Biochemist: What surface of the target does this nanobody cover?

Structural biologist: A helix, the loop after it and a neighbouring strand region of bacterial ribosome-binding factor A. The structures and binding effects we discuss are all computed, not measured.

Biochemist: The target sequence is: MAARPMHANPDLAGIWEKPRRRPARVADTIKTEIALLLLRKIKDPRLTQVTITNVSVTDDLAMARVFYSVYEDAAAEEAGQGLLKATGFIRSHLAHVLSMRHVPKLLFLYDESLRRQADMERLFHEIEQEDGSKTD

The starting binder is: QVQLQESGGGLVQPGGSLRLSCAASGFTDNDYTMRWYRQAPGEEREFVAFINSEGDIKNYADSVKGRFTISRDNGKNTLYLQMNSLKPEDTAVYFCVAISANGGLSWGQGTQVTVSS

Computed backbone of the complex, before any changes:
């Protein structure tokens, strides 16, 4: 019989961590909340085609990689600019929803995986250069 | 399965008005945005108007601002485009498009609008 603890030892098998938020749960909330902001609140016309496809969060909850796509390829560049402009608004909303003093830094990445190109060609993706120093 | 069906197109004289409707079915809630696009013969499809899920944020192409009004009735899952002061260059097939939270995109089959004297 499962106990009903508030936040004591978890009943969950094998998932035991120090009192930290789990990255996967934070990522799911970020994905849902950004998607809802885009549908309900965002006024920037550059963002009307944006879909959030995936979110991953680092183990220390310091950074969230937020993958997005657009329906018309020609809109991808301006969508990225719109997301950059909206970052503060989005982080402020997330701070309230997540009840976190320091919300993850948001890194918006264009998701080309849906178009399925050779795996090696994806490594030369130019949108995000923080991982991709173009090492020769 | 989401389905969109446009209606209300037709032939109208310059300066006239038409109201397009787009009936949406298969949605379980109102968390989707809607847009109108149009395509004239030999031209690429162009954006006309956008409305958010709550109906309070709207955007228009410059070519139609002041003449067209987008609206939605979430009780009936229906999108509208009121077109006033129509011009020959508004002649096109008009499509409605719905975009859901998970990125699902649905297109209608289109309704013809012809503005001719």
């Amino acid at each position: 019989m499962a106990a009903r603890p508030m936040h004591a030892n978890p009943d969950l098998a094998g998932i035991w961590e120090k009192p930290r938020r789990r990255p996967a749960r934070v990522a799911d909330t970020i994905k849902t909340e950004i998607a809802l902001l885009l549908l309900r609140k965002i006024k920037d016309p550059r963002l009307t085609q944006v879909t959030i496809t995936n979110v991953s969060v680092t183990d220390d909850l310091a950074m969230a990689r937020v993958f997005y796509s657009v329906y018309e390829d020609a809109a991808a560049e301006e969508a990225g600019q719109g997301l950059l402009k909206a970052t503060g608004f989005i982080r402020s909303h997330l701070a309230h929803v997540l009840s976190m003093r320091h919300v993850p830094k948001l890194l918006f990445l264009y998701d080309e995986s849906l178009r399925r190109q050779a795996d090696m060609e994806r490594l030369f993706h130019e949108i995000e250069q923080e991982d991709g120093s173009k090492t020769d | 399965q989401v389905q969109l069906q446009e209606s209300g197109g037709g032939l109208v004289q310059p300066g006239g008005s038409l109201r397009l409707s787009c009936a949406a079915s298969g949605f379980t809630d109102n968390d989707y945005t809607m847009r109108w696009y149009r395509q004239a013969p030999g031209e690429e499809r162009e954006f006309v108007a956008f409305i958010n899920s709550e109906g309070d944020i709207k955007n228009y192409a410059d070519s139609v601002k002041g003449r067209f009004t987008i609206s939605r009735d979430n009780g009936k899952n229906t999108l509208y485009l009121q077109m006033n002061s129509l011009k020959p260059e508004d002649t096109a097939v008009y499509f409605c498009v719905a975009i859901s939270a998970n990125g699902g995109l649905s297109w209608g089959q289109g309704t013809q609008v012809t503005v001719s004297s």

Numbering runs sequentially along each chain, without an antibody scheme. Each candidate is compared with the parent sequence, the best binder so far.

Binder I57 rests against target K41 and K43, and binder I99 against target Y71. Tell me if I57L+I99V compromises binding.

Structural biologist: Yes, predicted binding is severely compromised. No reliable binding arrangement emerges. Both mutations keep hydrophobic character, so shape may matter, but neither can be blamed individually.

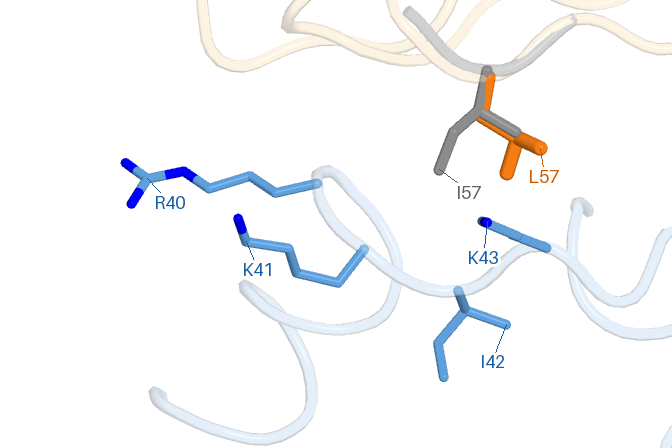
Binder I57L is overlaid on the parent's pose near target K41 and K43, with the old side chain gray, the new orange and target residues blue. The close-ups each come from a single predicted structure, whose polar contacts are dashed; a bond that most other predictions lack is treated as absent in the text.

Biochemist: Binder N52 hydrogen-bonds to the backbone of target R40. Does N52L weaken binding?

Structural biologist: Yes, greatly, in the prediction, and the binder's placement becomes uncertain. Leucine's side chain cannot hydrogen-bond, which probably removes an anchor.

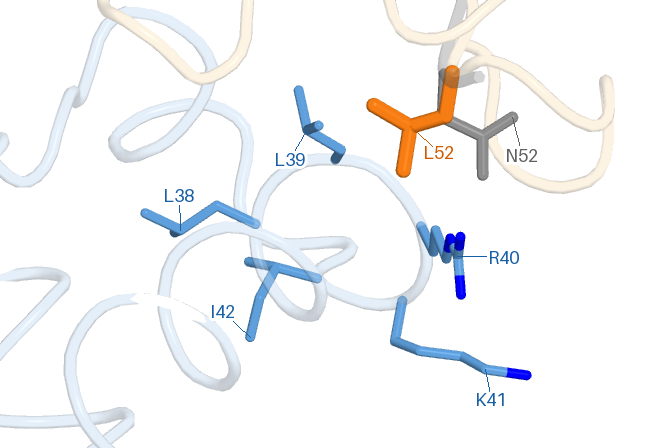
Binder N52L is overlaid on the parent's pose near target L39, R40 and K41.

Biochemist: Binder T33 lies against target L39, while binder E54 grazes target R40. How does T33A+E54L alter recognition?

Structural biologist: Predicted recognition improves, and this becomes the parent sequence. A33 still meets target L39, while L54 has no stable partner. The binder shifts: its framework Y37 gains a hydrogen bond to target Q49 and packing against Q49 and Y71, while its L105 loses packing against Y71. That repositioning may explain the gain, though the mutations' contributions cannot be separated.

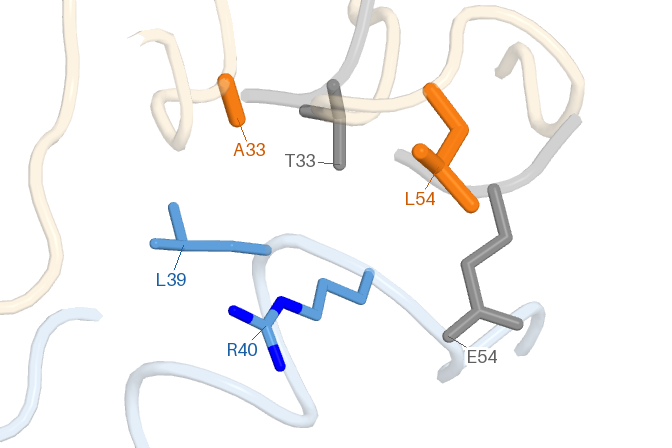
Binder T33A+E54L is shown with target L39 and R40.

Biochemist: Binder A101 contacts target L36. True or false: with A101V, it no longer binds as well as the parent sequence.

Structural biologist: False; it is predicted to bind better, so A101V is kept. Valine reaches both T32 and L36 on the target, its extra methyl groups probably covering more of the helix.

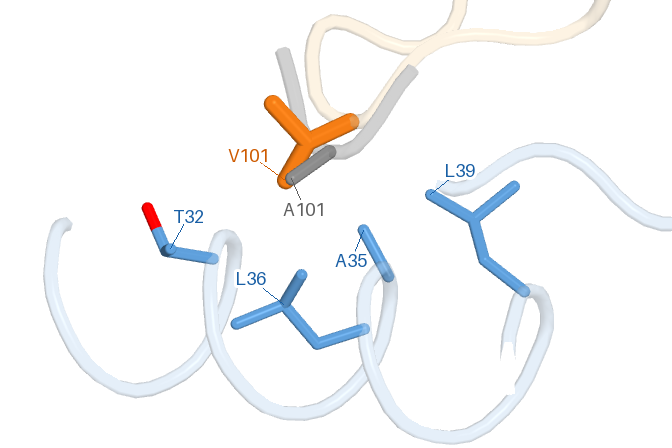
Binder A101V is shown with target T32, A35, L36 and L39.

Biochemist: Binder R35 hydrogen-bonds to the backbone of target T48 and leans on target Q49. Does R35N leave binding unchanged?

Structural biologist: No, predicted binding goes down. N35 only brushes T48, and binder N59 loses its hydrogen bond to that residue. Asparagine is probably too short to replace arginine.

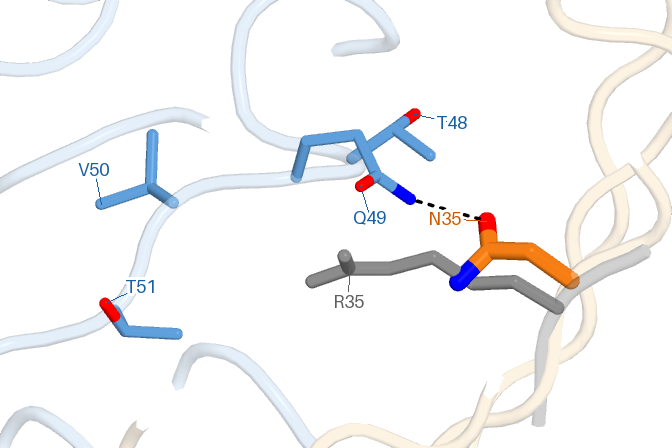
Binder R35N is shown with target T48 through T51.

Biochemist: Binder F50 sits against target T48. Tell me if F50Y compromises binding.

Structural biologist: Yes, modelled binding suffers. Tyrosine keeps that contact and adds a hydrogen bond to the backbone of target L38. Other contacts appear too, but binder A33, Y37 and F47 lose packing against target L39, Q49 and T48, respectively. Accommodating the hydroxyl may cost more than it returns.

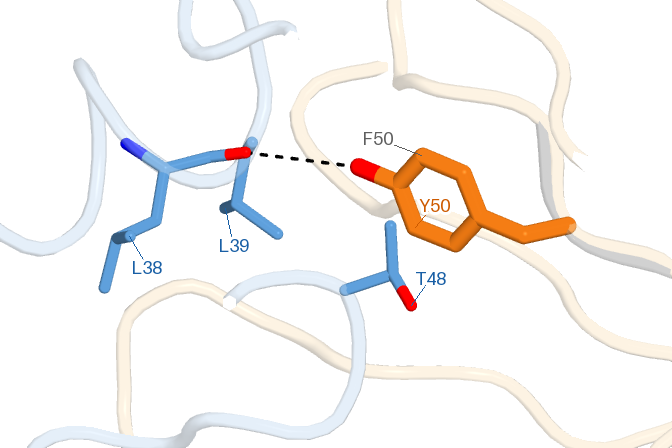
Binder F50Y is shown near target L38, L39 and T48, with the parent overlaid on the new pose.

Biochemist: Back to binder N52 and its bond to the target's R40 backbone. Does N52R weaken binding?

Structural biologist: Yes, the predicted loss is large, with no dependable pose. Arginine may be too long, and brings positive charge near target R40 and K41. Together with leucine, it suggests this site needs a compact polar group.

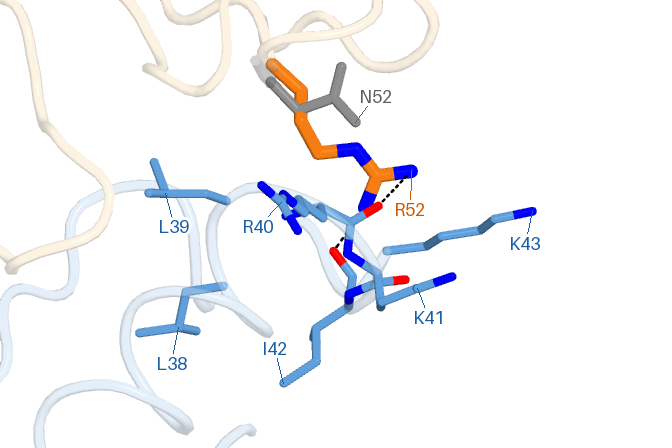
Binder N52R is shown with target L38 through K43.

Biochemist: Binder I57 lies along target K41 and K43. How does I57T alter recognition?

Structural biologist: Computed recognition worsens. Threonine touches and hydrogen-bonds to K43 but loses K41, and binder V101 loses target T32. Hydrophobic coverage of the lysines' carbon chains may be worth more than an added polar bond.

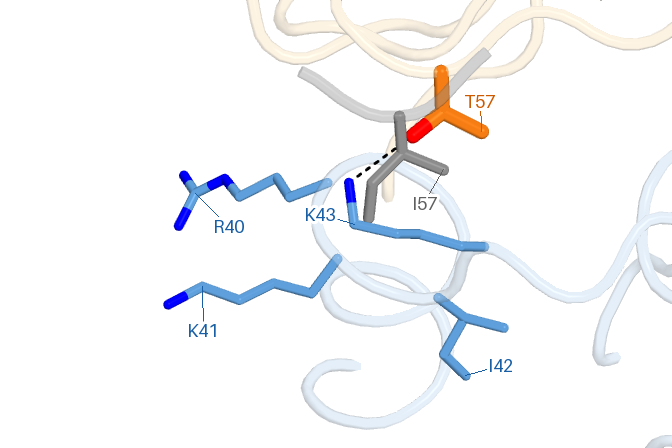
Binder I57T is shown with target R40 through K43.

Biochemist: Binder G103 hardly reaches target T51. True or false: with G103L, the nanobody binds less well.

Structural biologist: False; it is expected to bind about as well, and the parent sequence stays. Binder V101 gains contact with target A35, but the leucine finds no lasting partner, so probably contributes little.

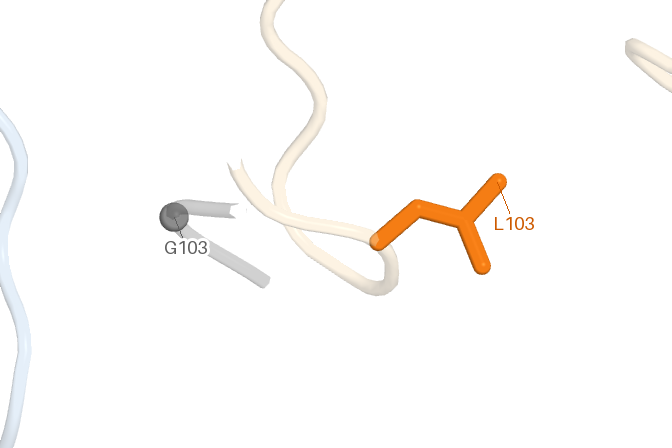
Binder G103L is shown with the parent overlaid on the new pose and no target residue close enough to draw.

Biochemist: Binder N59 touches target P45 and hydrogen-bonds to target T48. Does N59D leave binding unchanged?

Structural biologist: No, predicted binding falls sharply. Aspartate keeps the P45 contact but loses the bond, perhaps because it lacks asparagine's hydrogen-bond donor. Binder Y37 also loses target Q49, and binder F47 loses T48.

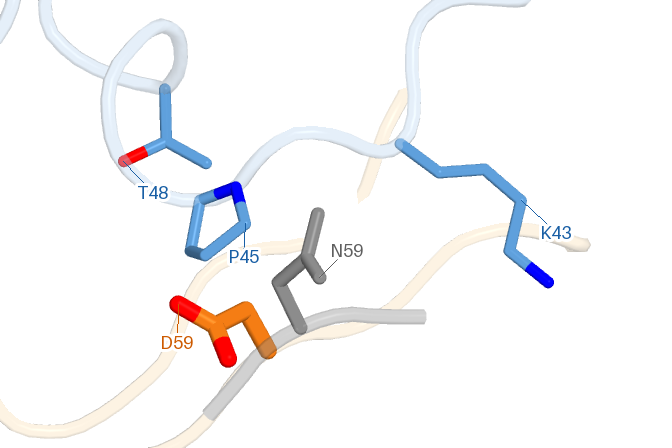
Binder N59D is shown with target K43, P45 and T48.

Biochemist: Binder R35 engages the target's T48 backbone and Q49. Tell me if R35K compromises binding.

Structural biologist: Yes, severely, according to the prediction. Lysine retains the backbone bond but packs against T48 instead of Q49, and binder Y37 and F47 lose Q49 too. Positive charge seems insufficient; arginine's broad, flat tip may organise this patch.

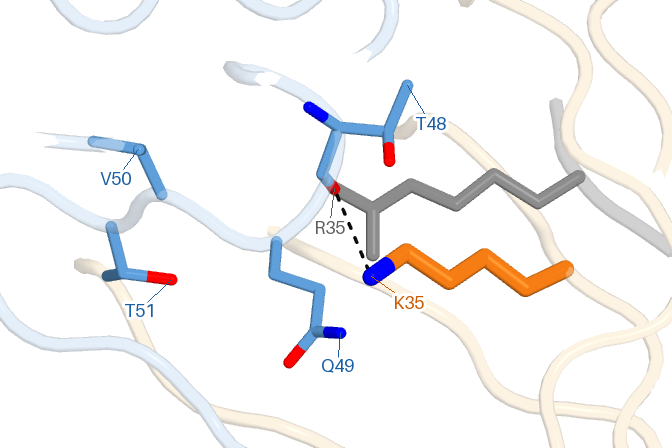
Binder R35K is shown with target T48 through T51.

Biochemist: Binder I57 covers target K41 and K43, while binder S100 skims target L39. Does I57G+S100N weaken binding?

Structural biologist: Yes, modelled binding is much weaker. G57 scarcely meets K43, N100 still only skims L39, and some framework packing against target T48, Q49 and Y71 disappears. Losing the isoleucine side chain is a plausible cause, though S100N could contribute.

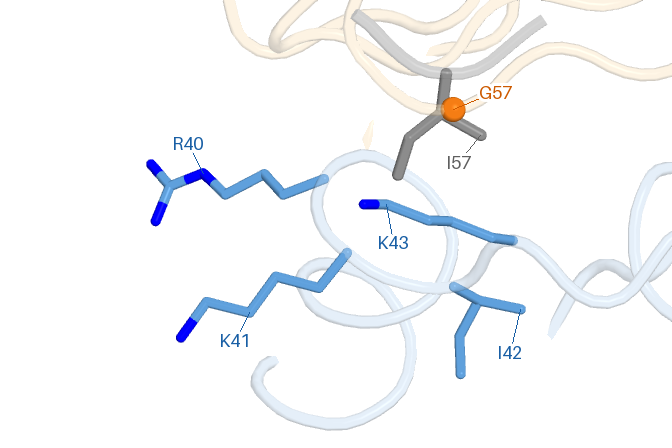
Binder I57G is shown with target R40 through K43.

Biochemist: Take binder R35 again, against target T48 and Q49. How does R35H alter recognition?

Structural biologist: Recognition is predicted to worsen. Histidine keeps the T48 backbone bond but not the Q49 packing, and binder F47 loses target Q49 and E72. Asparagine, lysine and histidine all give up Q49, suggesting that contact matters.

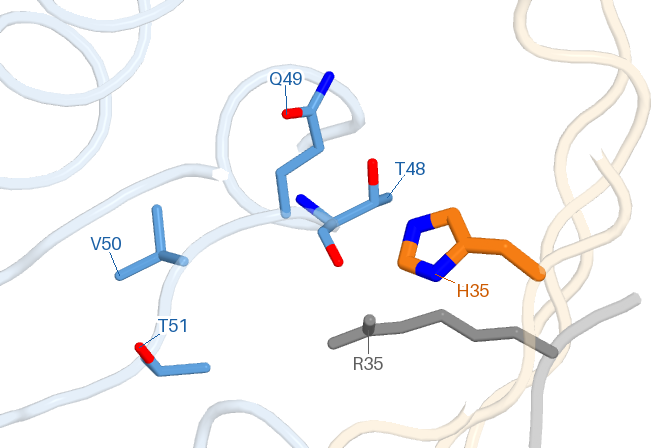
Binder R35H is shown with target T48 through T51.

Biochemist: Binder G103 and L105 both graze target T51, and L105 also grazes target Y71. True or false: G103Y+L105F binds less well than the parent sequence.

Structural biologist: False; computed binding is about the same, and neither mutation is kept. F105 settles against target T51, V70 and Y71, while Y103 finds no consistent contact. Binder R35 and Y37 gain bonds to target E72 but lose those to the T48 backbone and Q49. Gains and losses may cancel.

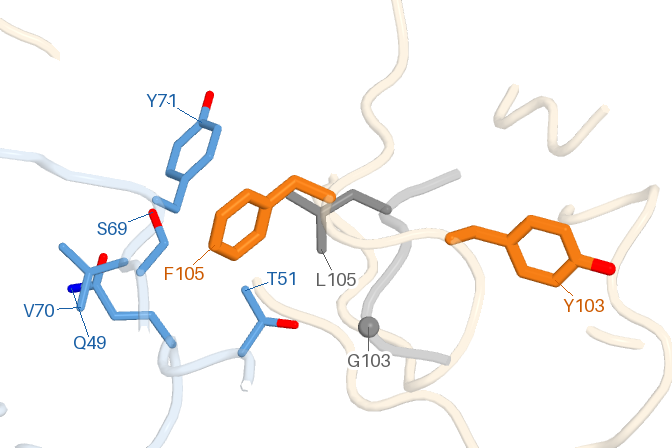
Binder G103Y+L105F is shown with target T51, V70 and Y71.

Biochemist: Binder I57 still rests on target K41 and K43. Does I57F leave binding unchanged?

Structural biologist: No, predicted binding goes up, and I57F joins the parent sequence. The ring spreads over target K43, D44, P45 and T48. Binder D56 gains a salt bridge to K43, and binder N59 adds a bond to the P45 backbone. A broad aromatic face seems to suit this loop.

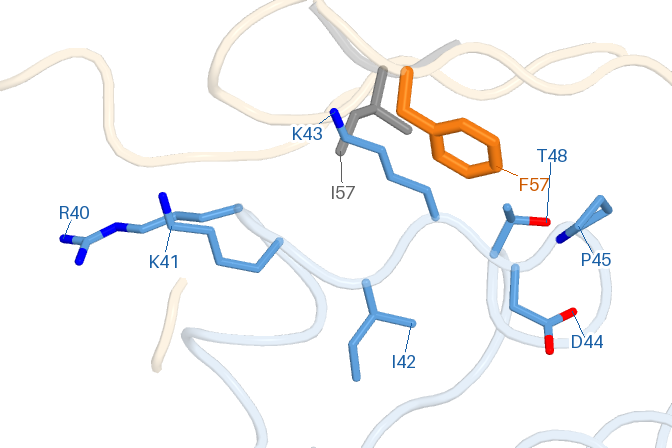
Binder I57F is shown with target K43, D44, P45 and T48.

Biochemist: Binder F57 now covers that loop, and binder R35 holds target T48 and Q49. Tell me if R35I+F57H compromises binding.

Structural biologist: Yes, predicted binding is far poorer, with no trustworthy pose. Isoleucine cannot make arginine's hydrogen bond, and histidine is smaller and more polar than phenylalanine. Either or both could be responsible.

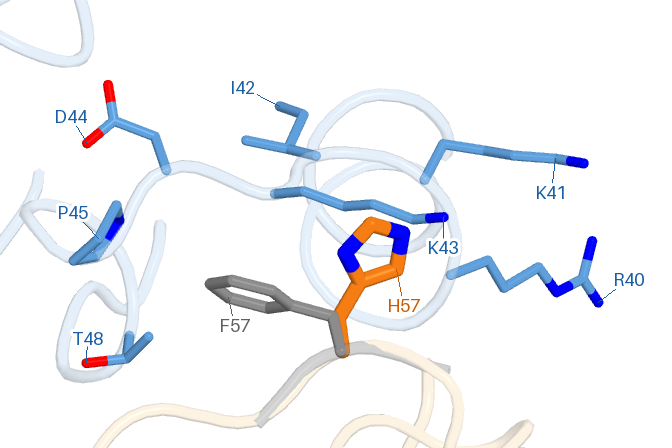
Binder F57H is overlaid on the parent's pose near target K43, D44, P45 and T48.

Biochemist: Which design comes out best overall?

Structural biologist: The one carrying T33A+E54L+I57F+A101V. It is predicted to bind far better than the start, with a confidently modelled interface.

Its sequence is: QVQLQESGGGLVQPGGSLRLSCAASGFTDNDYAMRWYRQAPGEEREFVAFINSLGDFKNYADSVKGRFTISRDNGKNTLYLQMNSLKPEDTAVYFCVAISVNGGLSWGQGTQVTVSS

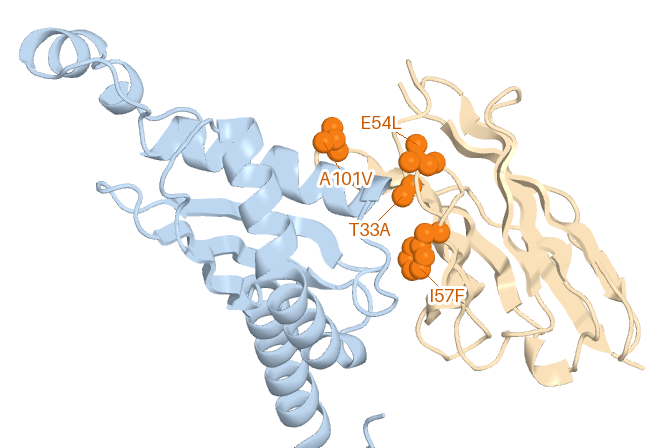
The whole final complex shows the target in pale blue and the binder in pale orange, with the side chains of T33A+E54L+I57F+A101V as orange spheres.

Biochemist: What does this target want from a binder?

Structural biologist: Along the target helix, the predictions favor compact polar groups that bond to backbone: binder N52 to target R40, and binder S53 to target L39. Binder D31 pairs with R40's charge, while the hydrophobic binder residues I99 and V101 cover target L39 and L36.

On the following target loop, they favor phenylalanine at binder position 57 and a neutral amide at 59, with binder D56 facing target K43 and binder F50 against target T48. Arginine is preferred at binder position 35, spanning target T48 and Q49. The framework contributes too, with binder Y37, R45, F47 and W107 covering the target's Q49, Y71 and E72 patch.

The predictions argue against replacing binder R35 or N52, putting an acid at 59, adding a hydroxyl at 50 or shrinking 57. Extra bulk at 103 and 105 brings no clear benefit. Even conservative mutations can be costly, so weigh each new contact against those it displaces.